# Side-chain swaps in a minibinder against PasA

The target, PasA protein from Pseudomonas: MANELYTRTNQKLYFATLALDAWSAAEVAQALNAQAQVQGARESALFHLYGALLGLCHEIAGFYRLSQARVPEVEQLLTAEVLAAAPSPELAELFELAQDRQSWLCRLLAAYHGLFEPPQEAKKAKVDPALELITAVNVGAVAEEAELELATLLDWQQQIKRLAVRFRQGMSEW

The starting binder, 63 residues long: SMTNSQAWDLANALLAATIKAGDPKLAEKVRRLIERVKRKGGFAQEIQRELMALLHEYHDLHQ

Co-folded model of the target and the binder:
């Protein structure tokens, strides 16, 4: 059981690597559709990074025999209710990251959900030119989830890999 | 080692779990640990080790 989930998480991380490699290659390509290739690779990488994170959550849930071990959404596993149902230092760490709006984990979760949301048309808001300065300041603060860079997703992959190694070591010491 | 915030979340979760499991002796041990943390102002490393020992006891008995 644990080895099967371990392999699944690692496979998701490898799929992310393939997508990140494709992204890097598309950035240097001179093809007419290079920007579309970059966008597709970015979305694929993000999808697989979320899948790897979910896989790690399933490894933890499986180790602690949580009934939520098969839930297909990370946010449903990183709650105070789940932590109370099966207390663990691994879930406590992930829960704290999920509570920190500035953490890499919260940014990854927001970016993943953004894949499935329609574009927000804030610029279609017909504001008075005198109020445009105020709107621009608010848009700047709200636009923290601007276009994701390759380096950012590479960092997120590294963070997940480091967590996986450390959590597996901790759980294997039982 | 855990951050103070992580240790608080874990300790509160463990207290709730021991109460739900109907284990008043273990729940009291966790409650006393929490009271010590409040008096000392944080989760010193020795207290974190005690928290982990209580966590292992809970899972051995109720998992």
């Amino acid at each position: 059981m644990a080895n099967e989930l371990y392999t699944r998480t690692n496979q998701k991380l490898y799929f992310a690597t393939l997508a990140l490699d494709a992204w890097s290659a598309a950035e240097v390509a001179q093809a007419l559709n290079a920007q579309a290739q970059v966008q597709g690779a970015r979305e694929s990488a993000l999808f697989h990074l979320y899948g790897a994170l979910l896989g790690l959550c399933h490894e933890i849930a499986g180790f602690y025999r949580l009934s939520q071990a098969r839930v297909p959404e990370v946010e449903q596993l990183l709650t105070a209710e789940v932590l109370a149902a099966a207390p663990s230092p691994e879930l406590a760490e992930l829960f704290e990251l999920a509570q920190d709006r500035q953490s890499w984990l919260c940014r990854l979760l927001a970016a993943y959900h953004g894949l499935f949301e329609p574009p927000q048309e804030a610029k279609k808001a017909k504001v008075d030119p005198a109020l445009e300065l105020i709107t621009a300041v608010n848009v700047g603060a709200v636009a923290e989830e601007a276009e994701l860079e390759l380096a950012t997703l590479l960092d997120w992959q590294q963070q997940i890999k480091r967590l996986a190694v450390r959590f597996r070591q901790g759980m294997s010491e039982w | 080692s855990m951050t103070n915030s992580q240790a608080w979340d874990l300790a509160n979760a463990l207290l709730a779990a021991t109460i739900k499991a109907g284990d008043p002796k273990l729940a009291e041990k966790v409650r006393r640990l929490i009271e010590r943390v409040k008096r000392k102002g944080g989760f010193a490393q020795e207290i974190q080790r005690e928290l982990m020992a209580l966590l292992h006891e809970y899972h051995d008995l109720h998992q």

The site centres on a target loop, A86 to S88, and the adjoining P89. Around them lie the target's helical residues Y64, L83, A84, A92, E93, F95 and E96, plus its terminal W174. The binder meets this surface mainly with helices 1 and 3. Every structure and effect here is computed, and none is measured.

## Round 1: L55->V and H56->Y

In binder helix 3, L55 rests on target P87 and P89, and H56 on target W174. According to the structural model, swapping both greatly decreases binding. No reliable pose emerges, and this round cannot separate the two effects.

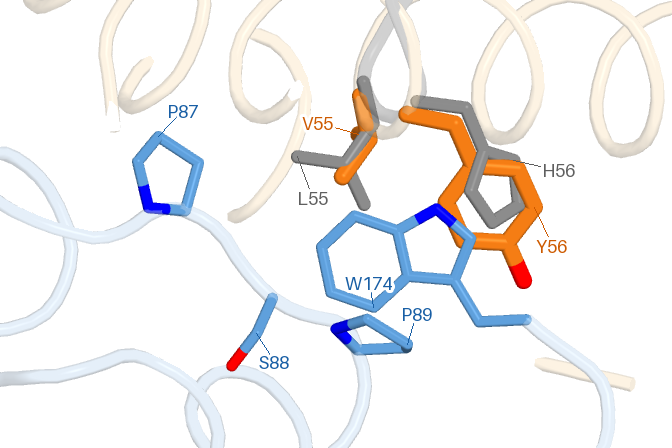
L55->V and H56->Y near target P87, P89 and W174, with old side chains gray, new ones orange and target residues blue. Throughout, dashed lines are the polar contacts of just the one model drawn; the text goes by what most predictions agree on, which may be fewer bonds.

## Round 2: L14->P

L14, in binder helix 1, touches target P87. Next to the starting design, the proline variant is predicted to bind far worse. Its placement is uncertain, probably because proline lacks the backbone NH that sustains a helix.

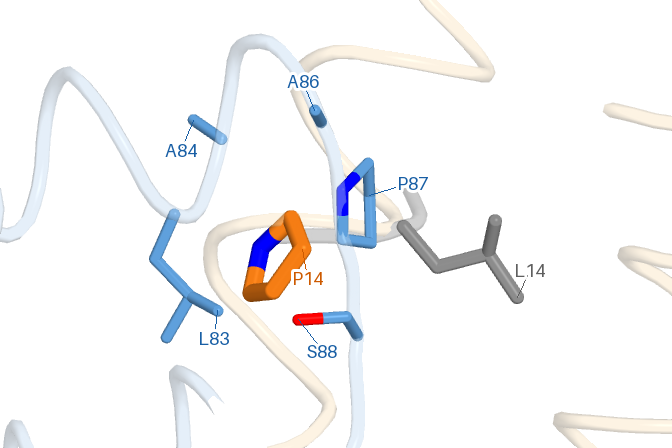
L14->P laid onto the earlier pose, near target L83, A84 and P87.

## Round 3: L55->V

Binder L55, against target P87 and P89, now changes alone. The swap is modelled as affinity-enhancing and is carried forward.

V55 only grazes target P87 and W174. Binder H59 gains contact with target A86, while binder T3 loses its hydrogen bond to target E96 and binder D9 approaches that like-charged residue. The shorter side chain may let the helices settle differently around the loop.

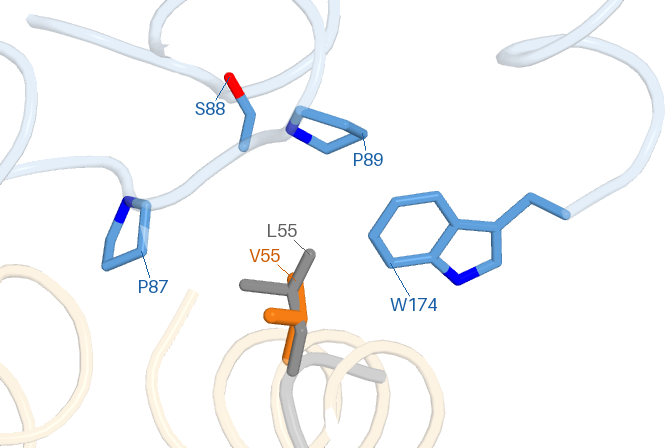
L55->V near target P87, P89 and W174.

## Round 4: L10->F

L10, in binder helix 1, lies across target P87, S88 and P89. Should the binder carry phenylalanine here, its affinity is expected to fall sharply. No dependable complex results, suggesting that the rigid ring cannot fit where leucine does.

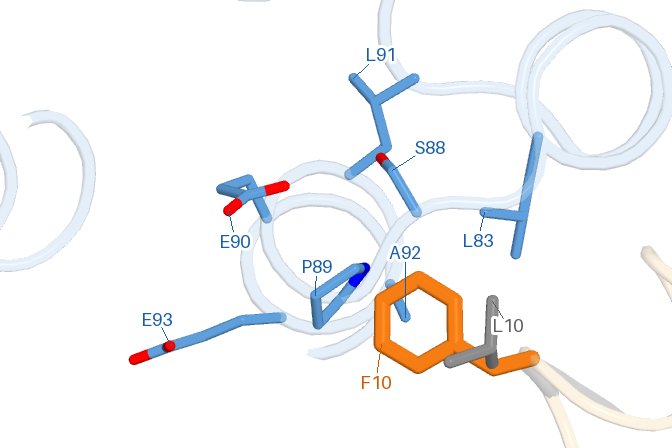
L10->F laid onto the earlier pose, near target S88, P89 and A92.

## Round 5: H56->Y and Q63->N

Binder H56 meets target W174, and the binder's terminal Q63 now brushes target Y64 and R65. Given both swaps, predicted binding drops steeply. The pose is unresolved. Tyrosine recurs from round 1, making it a suspect, though neither round isolates it.

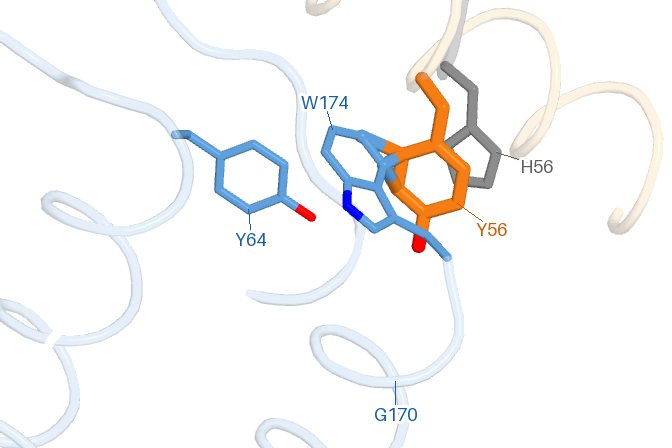
H56->Y near target Y64, G170 and W174.

## Round 6: I47->D and Q63->S

I47, in binder helix 3, has no lasting target contact, and binder Q63 only skims target Y64 and R65. According to the model, the pair increases binding, so both swaps stay. Neither new residue steadily touches PasA, leaving the gain unexplained by contacts.

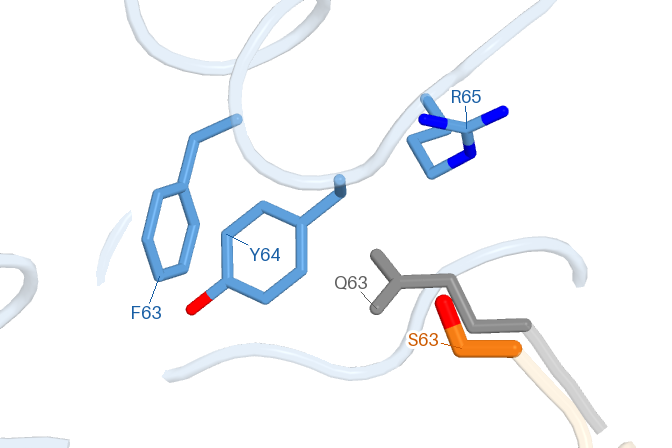
Q63->S near target F63, Y64 and R65.

## Round 7: L10->S

Serine replaces the binder leucine covering target P87 to P89. Next to the best design so far, this variant is predicted to bind much worse. It finds no clear pose, plausibly because a small polar group cannot supply leucine's nonpolar surface.

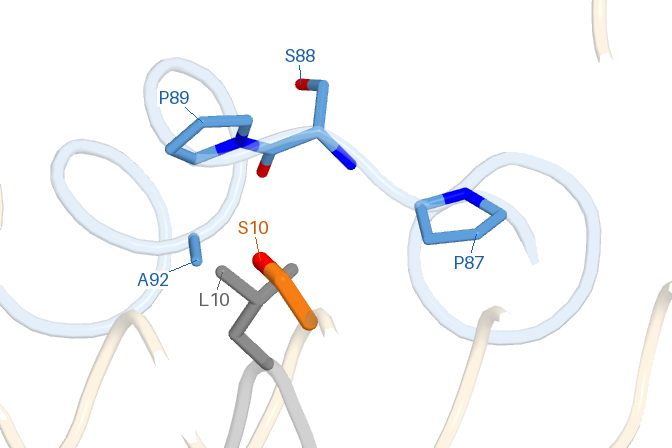
L10->S near target P87, S88, P89 and A92.

## Round 8: L10->P

The same leucine over target P87 to P89 becomes proline. The change is computed to be strongly affinity-reducing. No trustworthy pose remains, and proline likely both removes packing and distorts helix 1.

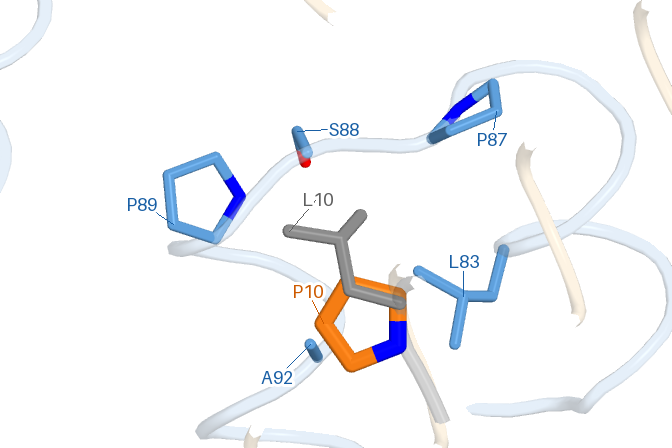
L10->P laid onto the earlier pose, near target P87, S88 and P89.

## Round 9: A17->L

A17, in binder helix 1, sits against target P87. Should the binder carry leucine here, its predicted affinity will fall a long way. The model cannot place this variant, which suggests room for little more than alanine's methyl group.

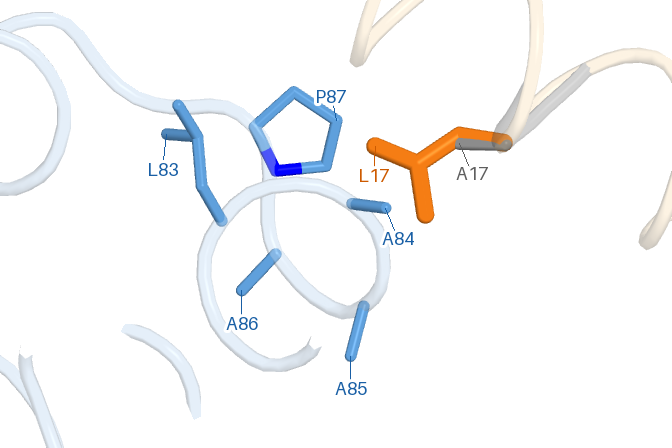
A17->L laid onto the earlier pose, near target L83 to P87.

## Round 10: S5->T and L14->F

In binder helix 1, S5 hydrogen-bonds to target E96 and L14 leans on target P87. Given these swaps, modelled binding drops sharply. No firm pose appears. Threonine keeps a hydroxyl, so the bulky ring seems the likelier cause, though that is unproven.

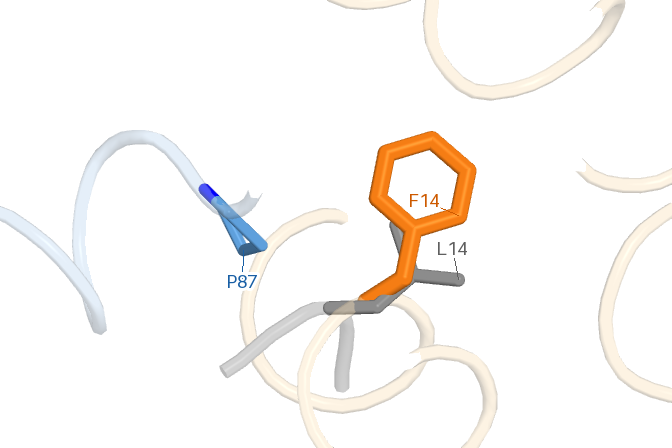
L14->F near target P87.

## Round 11: L10->N and H56->W

Binder L10 spans target P87 to P89, while binder H56 adjoins target W174. According to the model, this pair greatly decreases binding. The arrangement is uncertain, and either a polar amide against the prolines or an oversized ring at 56 could be responsible.

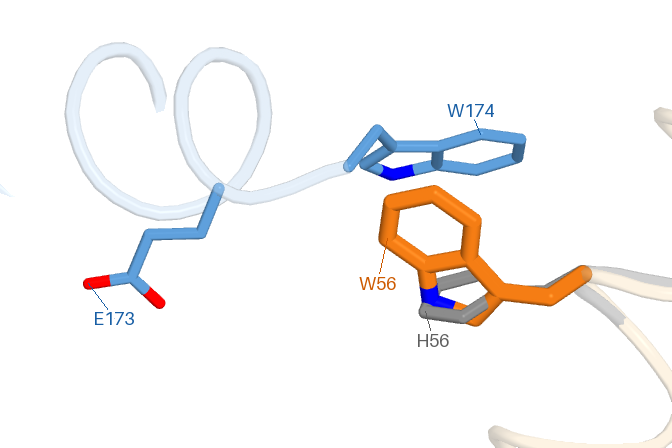
H56->W laid onto the earlier pose, near target E173 and W174.

## Round 12: M2->I and L10->V

M2, in the binder's opening loop, touches target P89, and binder L10 covers target P87 to P89. Next to the best design so far, the variant is predicted to bind far worse.

I2 still meets P89, but V10 scarcely reaches target P87 to P89 and A92. Binder H56 gains contacts with target F63 and Y64 and a hydrogen bond to W174, while binder A13 and H59 lose target L83 and W174, respectively. Valine may be too short, with gains at the edge failing to repay looser central packing.

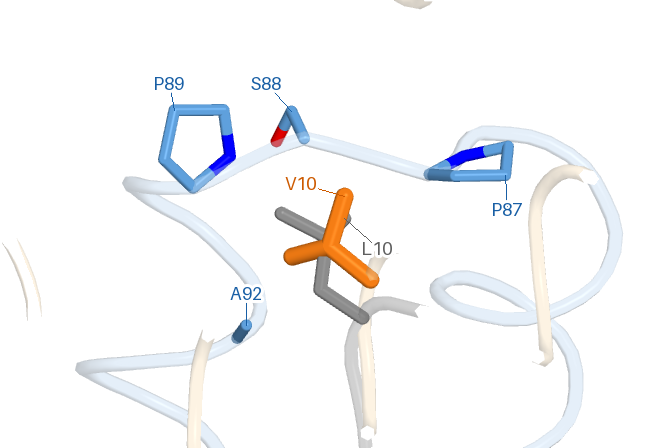
L10->V near target P87, S88, P89 and A92.

## Round 13: H56->Y

Binder H56, beside target W174, now changes alone. The swap is modelled as strongly affinity-reducing. Y56 still lies against W174, so the contacts do not explain the loss. Histidine's smaller ring or its nitrogens may suit this spot better.

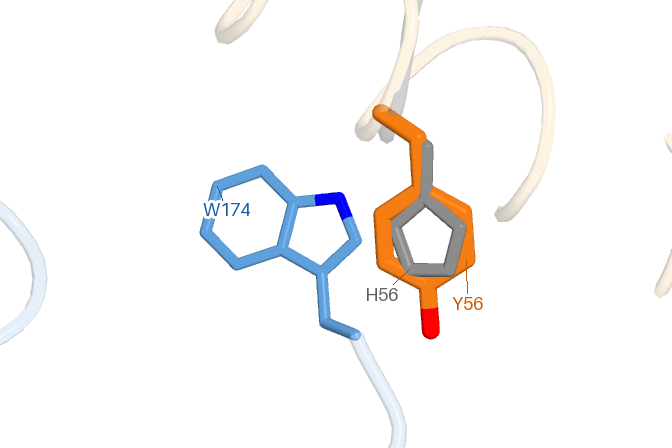
H56->Y near target W174.

## Round 14: A13->K and H56->Y

A13, in binder helix 1, nestles against target L83 and A84, and binder H56 against target W174. Should the binder carry both swaps, its affinity is expected to fall steeply. No settled pose results. Lysine may crowd a nonpolar patch, but tyrosine alone could account for the loss.

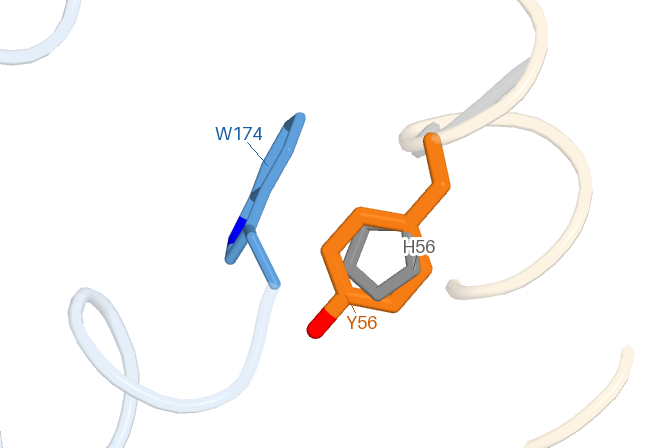
H56->Y laid onto the earlier pose, near target W174.

## Round 15: S5->T and Q6->V

In binder helix 1, S5 hydrogen-bonds to target E96, and Q6 lies along target E93 and E96. Given both swaps, predicted binding rises, and they are carried forward.

T5 packs against E96 without the hydrogen bond, and V6 adds target A92 to glutamine's contacts. Compact branched side chains may suit that alanine and the glutamates' nonpolar stems, though neither swap can take sole credit.

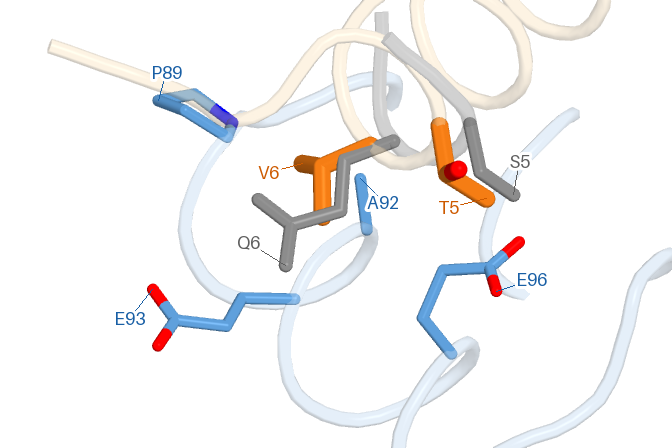
S5->T and Q6->V near target A92, E93 and E96.

## Round 16: M52->L

M52, in binder helix 3, touches target P89. According to the model, leucine leaves binding about the same, so methionine stays. L52 keeps the contact, suggesting that either nonpolar side chain serves.

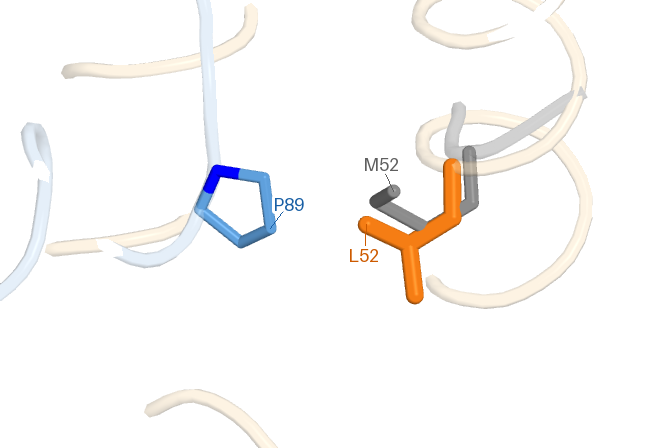
M52->L near target P89.

## Round 17: T5->K and L14->F

Binder T5 rests on target E96, and binder L14 on target P87. Next to the best design so far, this variant is predicted to bind much worse. Its pose is unreliable. Lysine could in principle pair with E96, so suspicion again falls on phenylalanine, without proof.

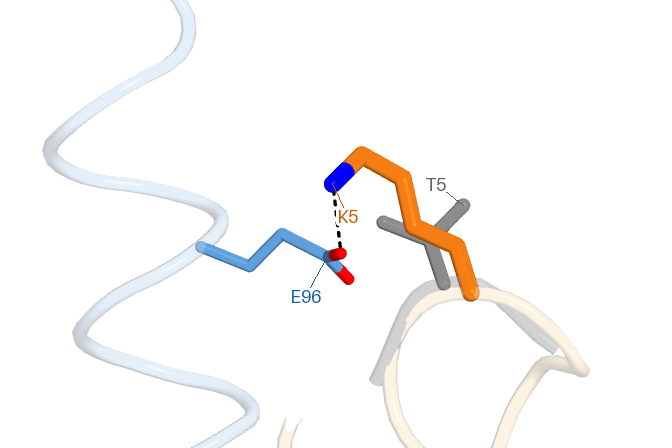
T5->K near target E96.

## Round 18: D9->T and L10->Y

In binder helix 1, D9 touches target F95 near the like-charged E96, and L10 covers target P87 to P89. The pair is computed to be strongly affinity-reducing. No credible pose emerges. Tyrosine probably fits as poorly as phenylalanine at 10, masking any benefit from removing the charge.

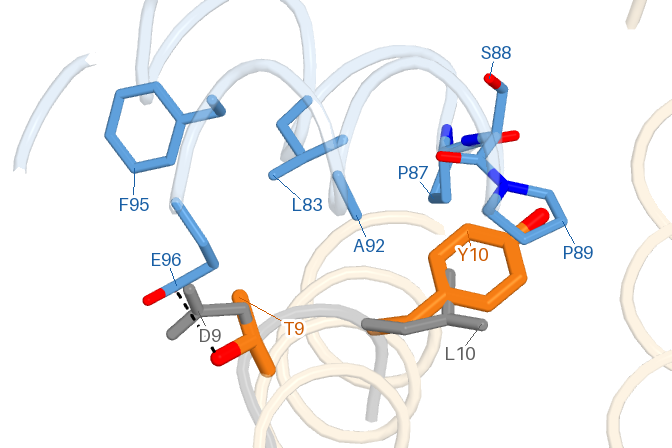
D9->T and L10->Y laid onto the earlier pose, near target P87, P89, F95 and E96.

## The best design: S5->T, Q6->V, I47->D, L55->V and Q63->S

The round 15 variant ranks highest. It is predicted to bind far better than the start, with a confidently modelled interface.

Its sequence: SMTNTVAWDLANALLAATIKAGDPKLAEKVRRLIERVKRKGGFAQEDQRELMALVHEYHDLHS

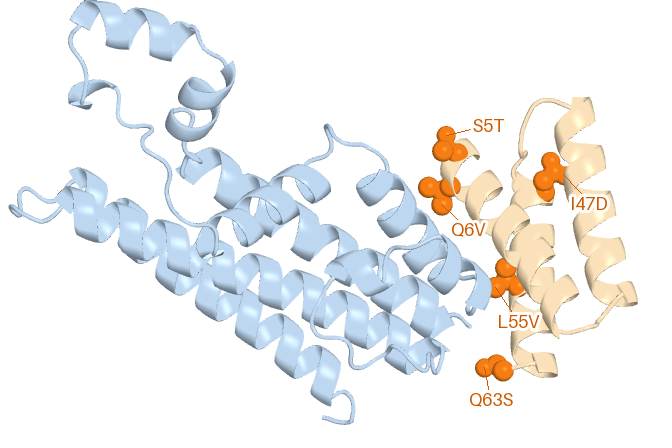
The final complex, with the target pale blue, the binder pale orange and side chains that differ from the start as orange spheres.

## What PasA wants from a binder

The predictions favor a closely fitted, largely nonpolar cradle for the target's two prolines. Binder L10, L14, A17 and Y58 surround target P87, while L10 and M52 cover target P89. Keep leucine at 10 and 14 and alanine at 17, with methionine or leucine at 52. At 55, valine is preferred to leucine despite touching less.

At one edge, binder H56 and H59 meet target W174, and H59 also touches target Y64 and A86 and hydrogen-bonds to the P87 backbone. Along helix 1, binder A13 meets target L83, binder D9 meets target F95, and the T5 and V6 pair is favored beside target A92, E93 and E96.

The predictions argue against proline within helix 1, aromatic or smaller side chains at 10, added bulk at 17 and tyrosine at 56. Phenylalanine at 14, lysine at 13 and tryptophan at 56 also look unpromising, though each appears only alongside another swap.